Editing a nanobody against a thioredoxin family protein

An arginine sits amid acidic residues in a loop of the target, a thioredoxin family protein from a Thermoleophilia bacterium. The loop leads into a helix that carries two aspartates, and nonpolar side chains from that helix and the nearby strands form a hydrophobic patch. The binder is a 122-residue nanobody (VHH).

Target sequence: MTSLAPTHTSAPTHTSTETRTATPLLLLFGSKTSGQARRLDGFVAHVVQRRHNHGTFRYRIVDIEDRPDLFDRFHVTDVPTLLVIDDGRVQGRLVGFHQPKAVEELLTPWLH

Starting nanobody: QVQLQESGGGLVQAGGSLRLSCAASGTIDNVDYTGWYRQAPGKERELVASITGSGYAYYADSVKGRFTISRDNAKNTVYLQMNSLKPEDTAVYYCAVLIRESGDIFLTKRYWGQGTQVTVSS

In silico complex, binder last:
Amino acid sequence: MTSLAPTHTSAPTHTSTETRTATPLLLLFGSKTSGQARRLDGFVAHVVQRRHNHGTFRYRIVDIEDRPDLFDRFHVTDVPTLLVIDDGRVQGRLVGFHQPKAVEELLTPWLH
Amino acid sequence: QVQLQESGGGLVQAGGSLRLSCAASGTIDNVDYTGWYRQAPGKERELVASITGSGYAYYADSVKGRFTISRDNAKNTVYLQMNSLKPEDTAVYYCAVLIRESGDIFLTKRYWGQGTQVTVSS
């Protein structure tokens, strides 16, 4: 719904998109035909649904058929790719398919 | 606010080539990407190729090496060069643009053309 990747701001050098969002954004880049992306989505759901983390991230799935511009913007060349964006900056990136342990390790700095 | 006109479709024999054009008019200053989609009878619409404002191109696996997407910014026109056509490429081809409406990357609007028929006979 709303998310904050970088926004169109004309503010001075001390104002940036990092100051606009408290809740980190978790983007799963995928495609409708990728079974690996679908499996990784399940792993993300499991890790995020752990006790006390259901509201930790704003989770969005970015489909190449719907938003190829976001693939370009975030330099995503592999499906699946999982990005964590916090304070308007990419804070973590998991390229390719991985088991749930790697997903948890990526998200650990924000997990409770 | 955006109008798209596809052209270049038609009937062609397998192995042949066609070039589709998508001419855009209206409010096009904030176009994030232009894409070509196709829909065969009884199937869902699928992305064939897309090109972003920066020139990044994406191709579906089924068309890689045969189709090329390109842009002529002076004419506000995107082309799809389709070579080595197969009967399986038969479909209505649609052009679409995505326009960003605000600074939020998820607040966008997609505009579609009317479609152009491509028929590949064997």

Numbering runs sequentially along each chain and follows no antibody scheme. All structures and binding outcomes here are computed predictions, and none is a measurement.

In the starting model, the arginine, target R67, lies against binder L98 and hydrogen-bonds to the backbone of binder I105, both in CDR3. Binder I105 and F106 cover the hydrophobic patch, while CDR1 and CDR2 meet the target helix at P68, D69 and D72. Binder Y33, Y37 and R110 hydrogen-bond to the target backbone at E65 or D66. This nanobody is the first working design.

Candidate 1. The edit is E101→L, in CDR3, and predicted binding improves greatly. Neither the glutamate nor the leucine keeps a steady contact with the target. Elsewhere, binder L47 gains contact with target P68, and binder Y33 stops resting against target D66 but keeps its hydrogen bond there. These small shifts do not explain so large a gain. Removing a negative charge from a binder that faces an acidic site may help, as may a change in the shape CDR3 prefers. This candidate becomes the working design.

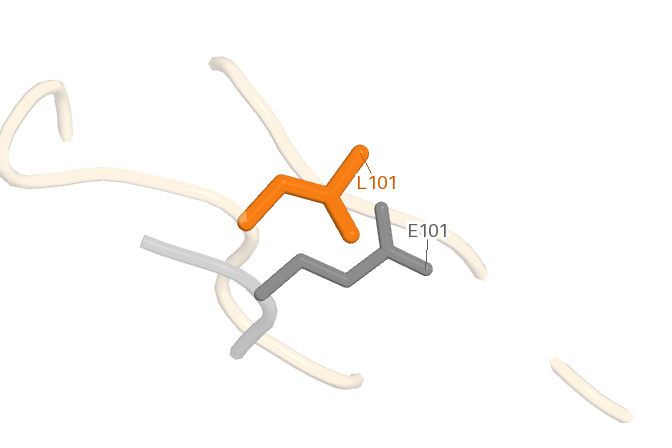
Binder E101→L, with the old side chain in gray and the new one in orange; target residues, blue in the close-ups, are too distant to be drawn here. Only one of the repeated predictions is pictured each time, with dashes for its possible hydrogen bonds; the text goes by what most predictions agree on, which may be fewer bonds.

Candidate 2. On this prediction, Y33→L in CDR1 would leave binding about the same. Leucine keeps the tyrosine's contacts with target P68 and D69 but gives up its hydrogen bond to the D66 backbone. Binder D32 loses a salt bridge to target R67 and its contact with D69, and binder Y37 loses its bond to target E65, while binder Y58 picks up target P68. The tyrosine's hydrogen bond seems dispensable when the start of the helix stays covered. The working design keeps Y33.

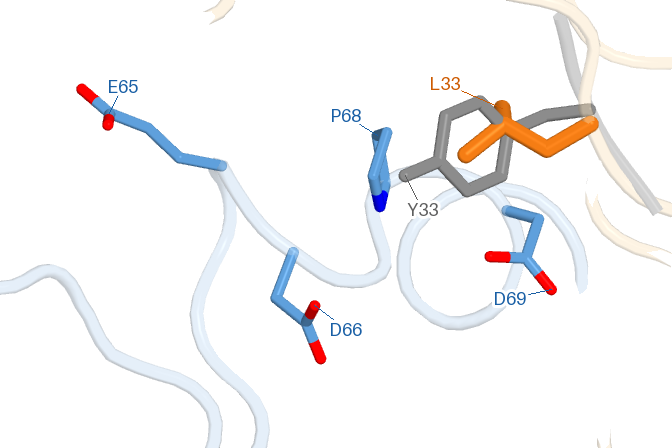
Binder Y33→L beside target E65, D66, P68 and D69.

Candidate 3. The computed verdict on T52→V and Y56→F in CDR2, together with F106→L in CDR3, is greatly reduced binding. Valine stays against target D69 and D72 and reaches P68, but cannot make threonine's hydrogen bond to D72. Binder F56 only grazes that aspartate. Where F106 touches target L25, L27, R60, V62 and L70, leucine retains only R60. Binder L47 and S50 also lose target P68. Both polar and hydrophobic contacts suffer, and this candidate cannot apportion the loss among its edits. None is kept.

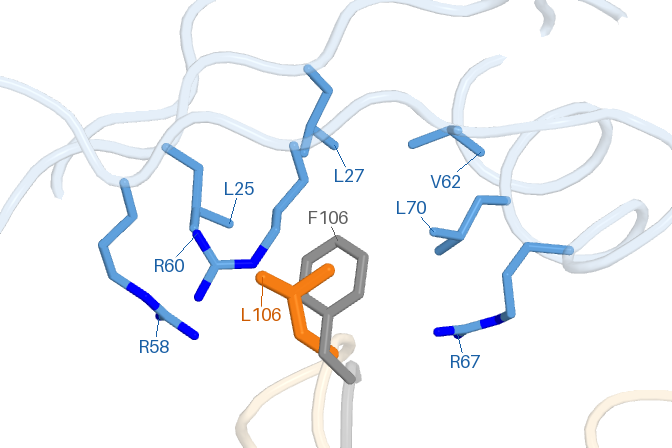
Binder F106→L among target L25, L27, R60, V62 and L70.

Candidate 4. Change: D32→Y in CDR1, Y58→F in CDR2 and L98→K in CDR3. Predicted effect on the binder's hold: far looser. In the working design, D32 forms a salt bridge with target R67, L98 lies against the same arginine, and Y58 touches target I64. The variant cannot be placed reliably, so its contacts are unknown. Removing a negative charge and adding a positive one beside R67 is a plausible cause, though no edit is isolated. All are dropped.

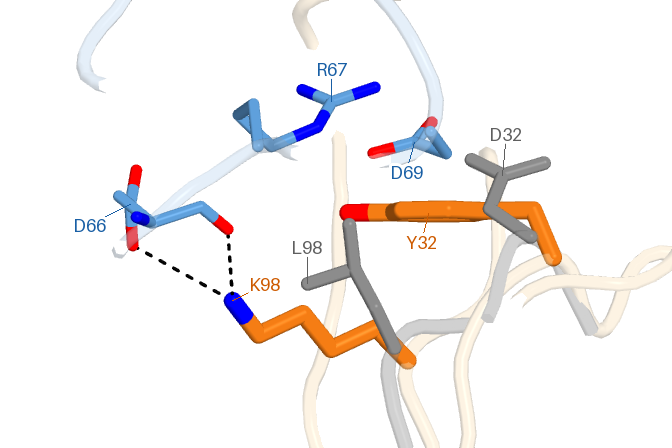
Binder D32→Y and L98→K near target D66, R67 and D69.

Candidate 5. The modelled affinity with Y58→I, in CDR2, roughly equals that of the working design. Tyrosine rests against target I64, whereas isoleucine meets target P68. One nonpolar contact apparently substitutes for another, which suggests that this position does not need an aromatic ring. With nothing clearly gained, Y58 stays.

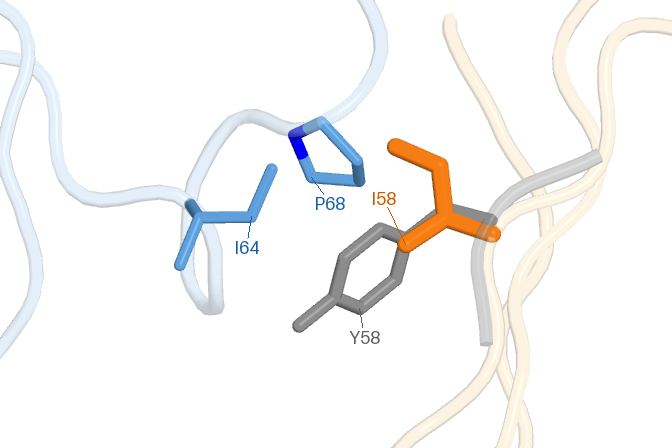
Binder Y58→I with target I64 and P68.

Candidate 6. Y33→W in CDR1 strongly disfavors binding in the model. Tryptophan still covers target P68 and D69, and trades the hydrogen bond to the D66 backbone for one to D69. Binder L47 loses target P68. These contacts alone hardly account for the drop. Since the smaller leucine is tolerated here, the bulk of the double ring may be the difficulty. The edit is discarded.

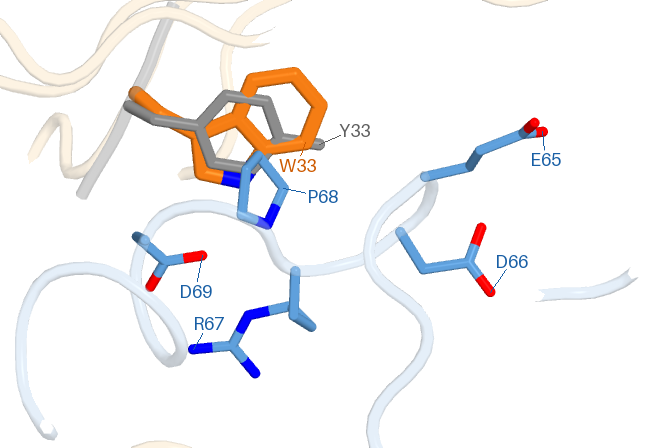
Binder Y33→W beside the target stretch from E65 to D69.

Candidate 7. The edit is F106→E, in CDR3, and predicted binding worsens sharply. The phenylalanine ring sits among target L25, L27, V62 and L70 and alongside R60, but the glutamate variant has no dependable docked position. Burying a carboxylate among nonpolar side chains probably costs more than the neighboring arginine can repay. The working design keeps F106.

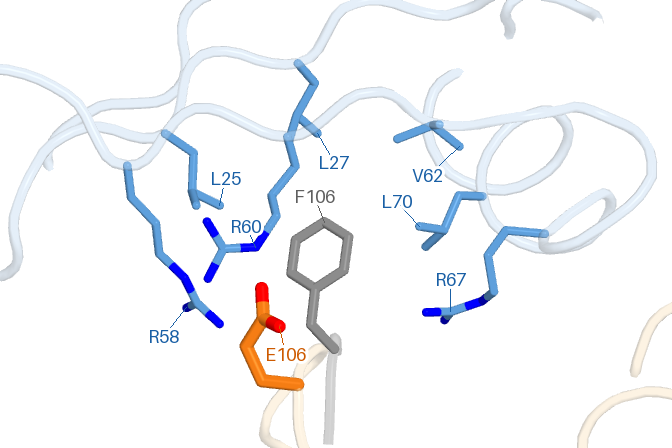
Binder F106→E, laid onto the working design's pose, with target L25, L27, R60, V62 and L70.

Candidate 8. On this prediction, L98→D in CDR3 would make binding much weaker. Leucine lies against target R67, and with aspartate the model settles on no trustworthy complex. Although aspartate can pair with arginine, it offers little nonpolar surface, and target D66 and D69 are close by. The likely reading is that this position supplies packing and tolerates charge poorly. L98 stays.

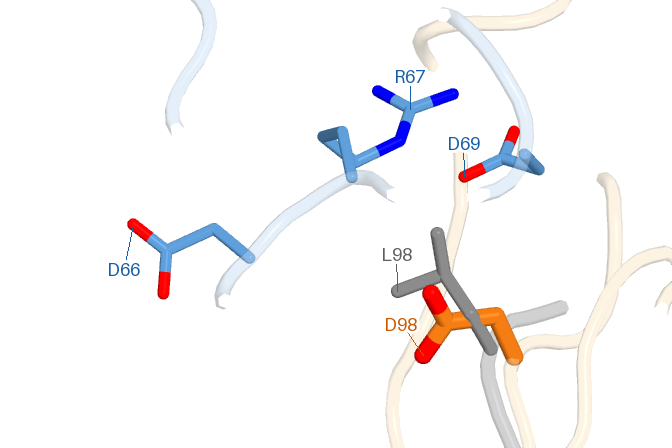
Binder L98→D, overlaid on the working design's pose, with target D66, R67 and D69.

Candidate 9. The predicted verdict on T52→N, in CDR2, is a large reduction in binding. Threonine fits against target D69 and D72 and hydrogen-bonds to the latter. The variant's placement is too uncertain to read contacts from. Asparagine can also donate hydrogen bonds, so polarity alone seems insufficient, and threonine's compact shape and the position of its hydroxyl may both matter. The edit is not kept.

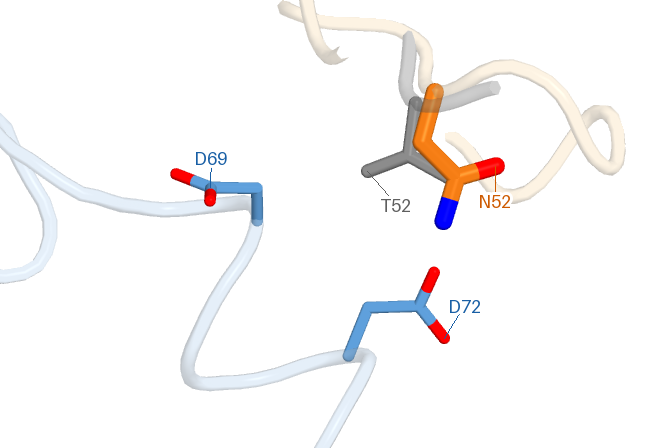
Binder T52→N, laid onto the working design's pose, beside target D69 and D72.

Candidate 10. Change: F106→Y in CDR3. Computed effect on the binder's hold: much looser. Tyrosine adds only a hydroxyl to the ring that occupies the target's hydrophobic patch, yet no reliable binding arrangement emerges. The space among target L25, L27, V62 and L70 may offer that hydroxyl neither room nor a partner. The working design is unchanged.

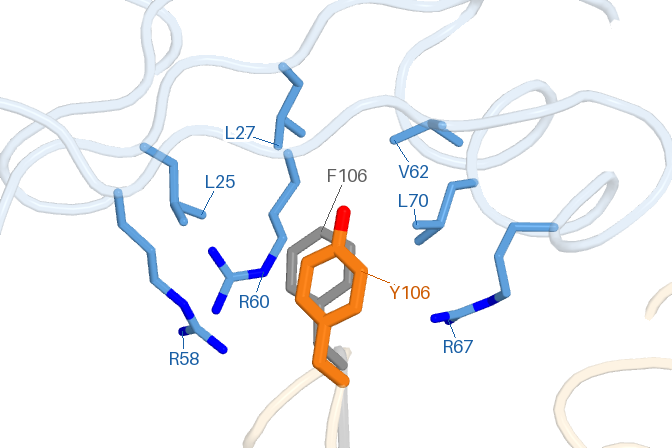
Binder F106→Y, superimposed on the working design's pose, among target L25, L27, R60, V62 and L70.

Candidate 11. The predicted affinity with F106→L alone trails that of the working design by a wide margin. This time the binder cannot be positioned with confidence. The edit is thus damaging without its companions from candidate 3, though that does not show them to be harmless. Leucine is hydrophobic, but presumably lacks the reach and flat face with which phenylalanine spans the target's strands and helix. F106 is retained.

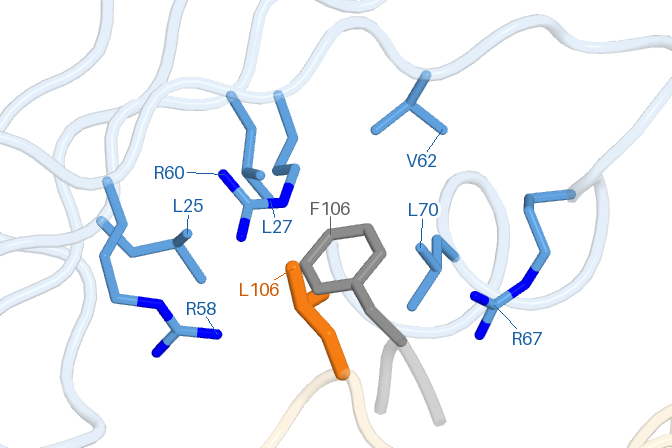
Binder F106→L with target L25, L27, R58, R60, V62, R67 and L70.

Candidate 12. Y58→D in CDR2 is predicted to disfavor binding strongly. Tyrosine contacts target I64, while the aspartate variant yields no credible interface. Given that isoleucine is accepted, the position seems to want nonpolar surface, and a short acid near the target's acidic loop would be a poor match. The edit is dropped.

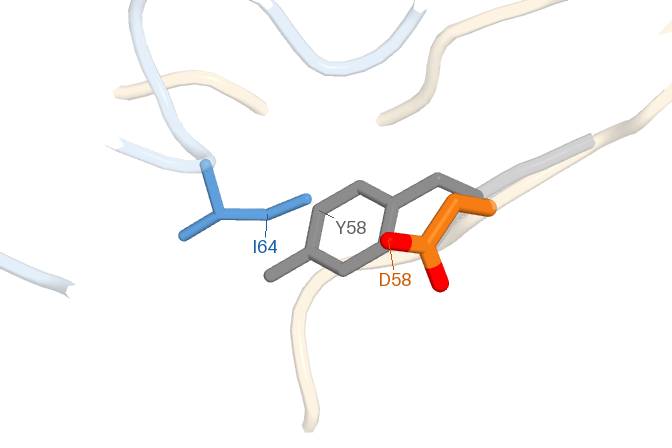
Binder Y58→D next to target I64.

Candidate 13. The edit is I105→D, in CDR3, and modelled binding worsens greatly. Isoleucine nestles against target L70 and F74 while its backbone hydrogen-bonds to target R67. Where the variant would sit is unresolved. Aspartate could in principle make the same backbone bond, so the loss more likely comes from putting a charge against the nonpolar face of the helix. I105 stays.

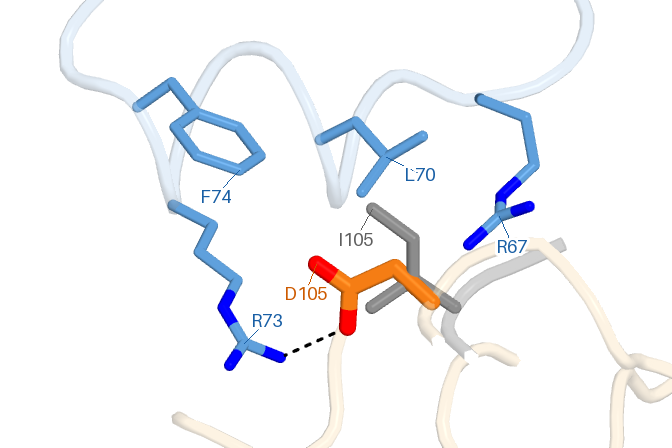
Binder I105→D with target R67, L70, R73 and F74.

Candidate 14. On this prediction, Y56→K in CDR2 would make binding stronger. Lysine lies against target D72, as tyrosine does, and no new salt bridge appears. The contacts therefore leave the gain unexplained, but a positive charge near target D69 and D72 could add general electrostatic attraction. K56 joins L101 in the working design.

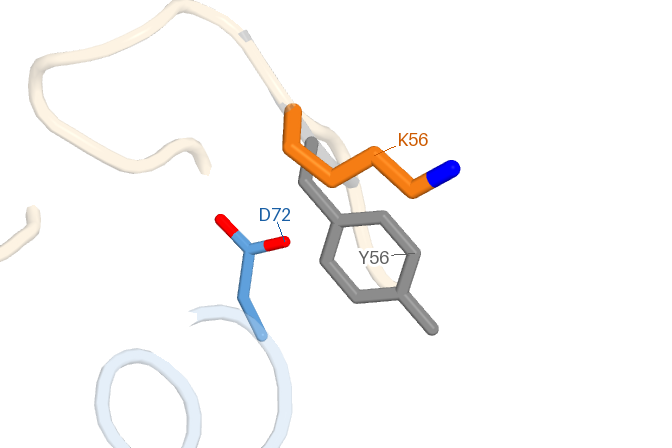
Binder Y56→K beside target D72.

Candidate 15. The computed verdict on G53→S in CDR2, with G103→S and L107→D in CDR3, is improved binding. None of these positions holds a steady target contact before or after, so the interface offers no direct explanation. Replacing glycines may stiffen the loops, and aspartate may suit an exposed position better than leucine, but no single edit can be credited. All three enter the working design.

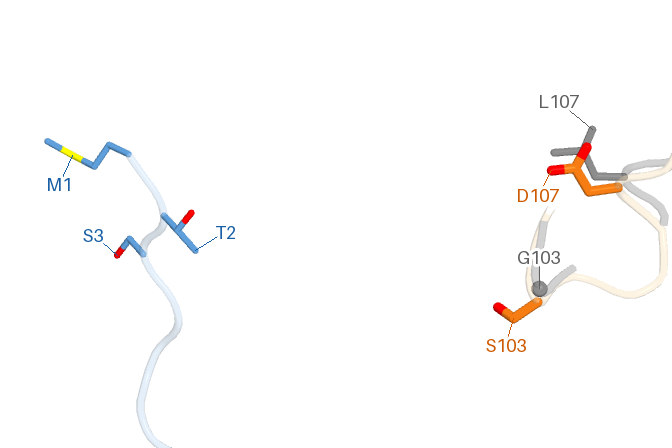
Binder G103→S and L107→D with target M1, T2 and S3.

Candidate 16. Change: F106→V in CDR3. Expected effect on the binder's hold: far looser. Valine keeps only target L25, giving up L27, R60, V62 and L70. Binder I105 now also touches target L25, without making up the difference. As with leucine, a smaller nonpolar side chain appears to leave the patch underfilled. The edit is discarded.

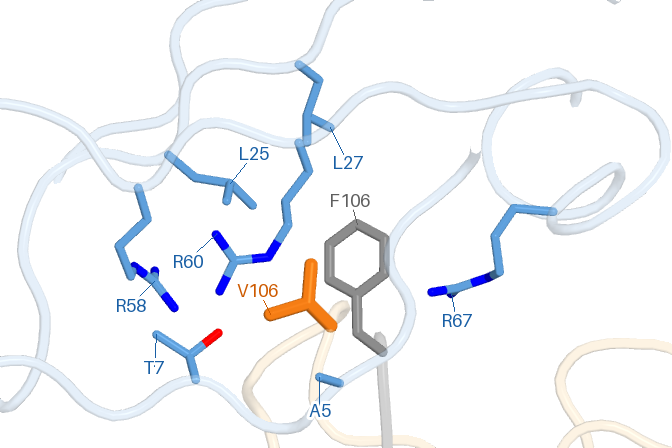
Binder F106→V near target L25, L27, R58, R60 and R67.

Candidate 17. The predicted affinity with R110→N, in CDR3, trails that of the working design. Arginine hydrogen-bonds to the backbone of target D66, whereas the shorter asparagine makes no lasting contact. Target P68 gains binder T52 and Y58 as neighbors and loses binder S50. The missing bond, perhaps along with the missing positive charge beside an acidic loop, is the probable cost. R110 stays.

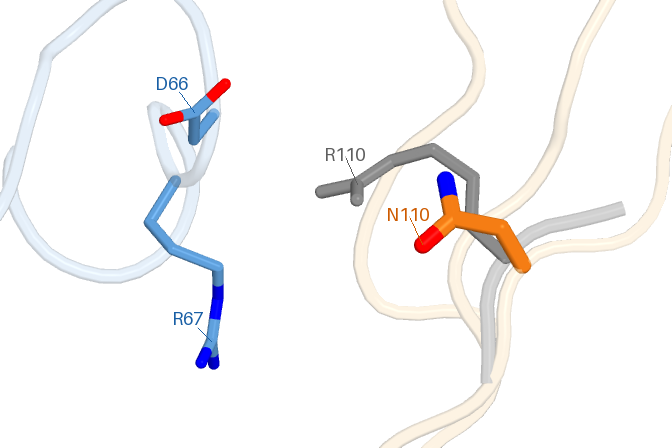
Binder R110→N with target D66 and R67.

Candidate 18. L98→F in CDR3 disfavors binding in the model. Phenylalanine still lies against target R67, but binder Y37 loses its hydrogen bond to the target E65 backbone, and binder S50 parts from target P68. A close approach of like charges, binder E46 and target E65, also disappears without rescuing the result. The larger ring may nudge the neighboring interface out of place. The working design keeps L98.

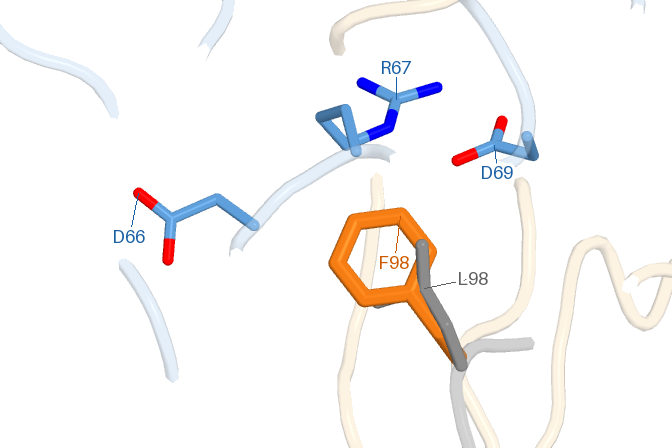
Binder L98→F beside target D66, R67 and D69.

The best design overall is candidate 15, which carries G53→S, Y56→K, E101→L, G103→S and L107→D. It is predicted to bind far better than the starting nanobody, and its interface is modelled with confidence.

Final nanobody: QVQLQESGGGLVQAGGSLRLSCAASGTIDNVDYTGWYRQAPGKERELVASITSSGKAYYADSVKGRFTISRDNAKNTVYLQMNSLKPEDTAVYYCAVLIRLSSDIFDTKRYWGQGTQVTVSS

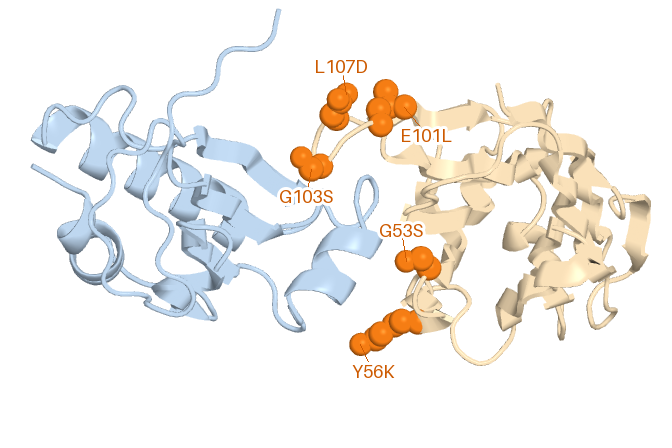
The whole final complex, with the target in pale blue, the binder in pale orange and the side chains that differ from the start as orange spheres.

Against this target, the predictions favor a hydrophobic anchor in CDR3. Binder position 106 wants phenylalanine against target L25, L27, R60, V62 and L70, and neither smaller nonpolar residues, tyrosine nor glutamate can stand in. Binder I105 covers target L70 and F74, and a medium-sized nonpolar side chain, L98, suits target R67. Around these, the favored design keeps hydrogen bonds from binder T52 and S54 to target D72 and from binder R110 to the target D66 backbone. It also has salt bridges from binder D32 and D104 to target R67 and R58, respectively, though neither is tested alone.

Binder positions 33 and 58 accept leucine and isoleucine, respectively, in place of tyrosine, and lysine is favored at 56, beside target D72. The other predicted gains come from loop positions with no steady target contact, most clearly E101→L. The predictions argue against extra bulk at binder positions 33 and 98, asparagine at 52 or 110, and acids at 58, 98, 105 or 106, even where a target arginine lies close by.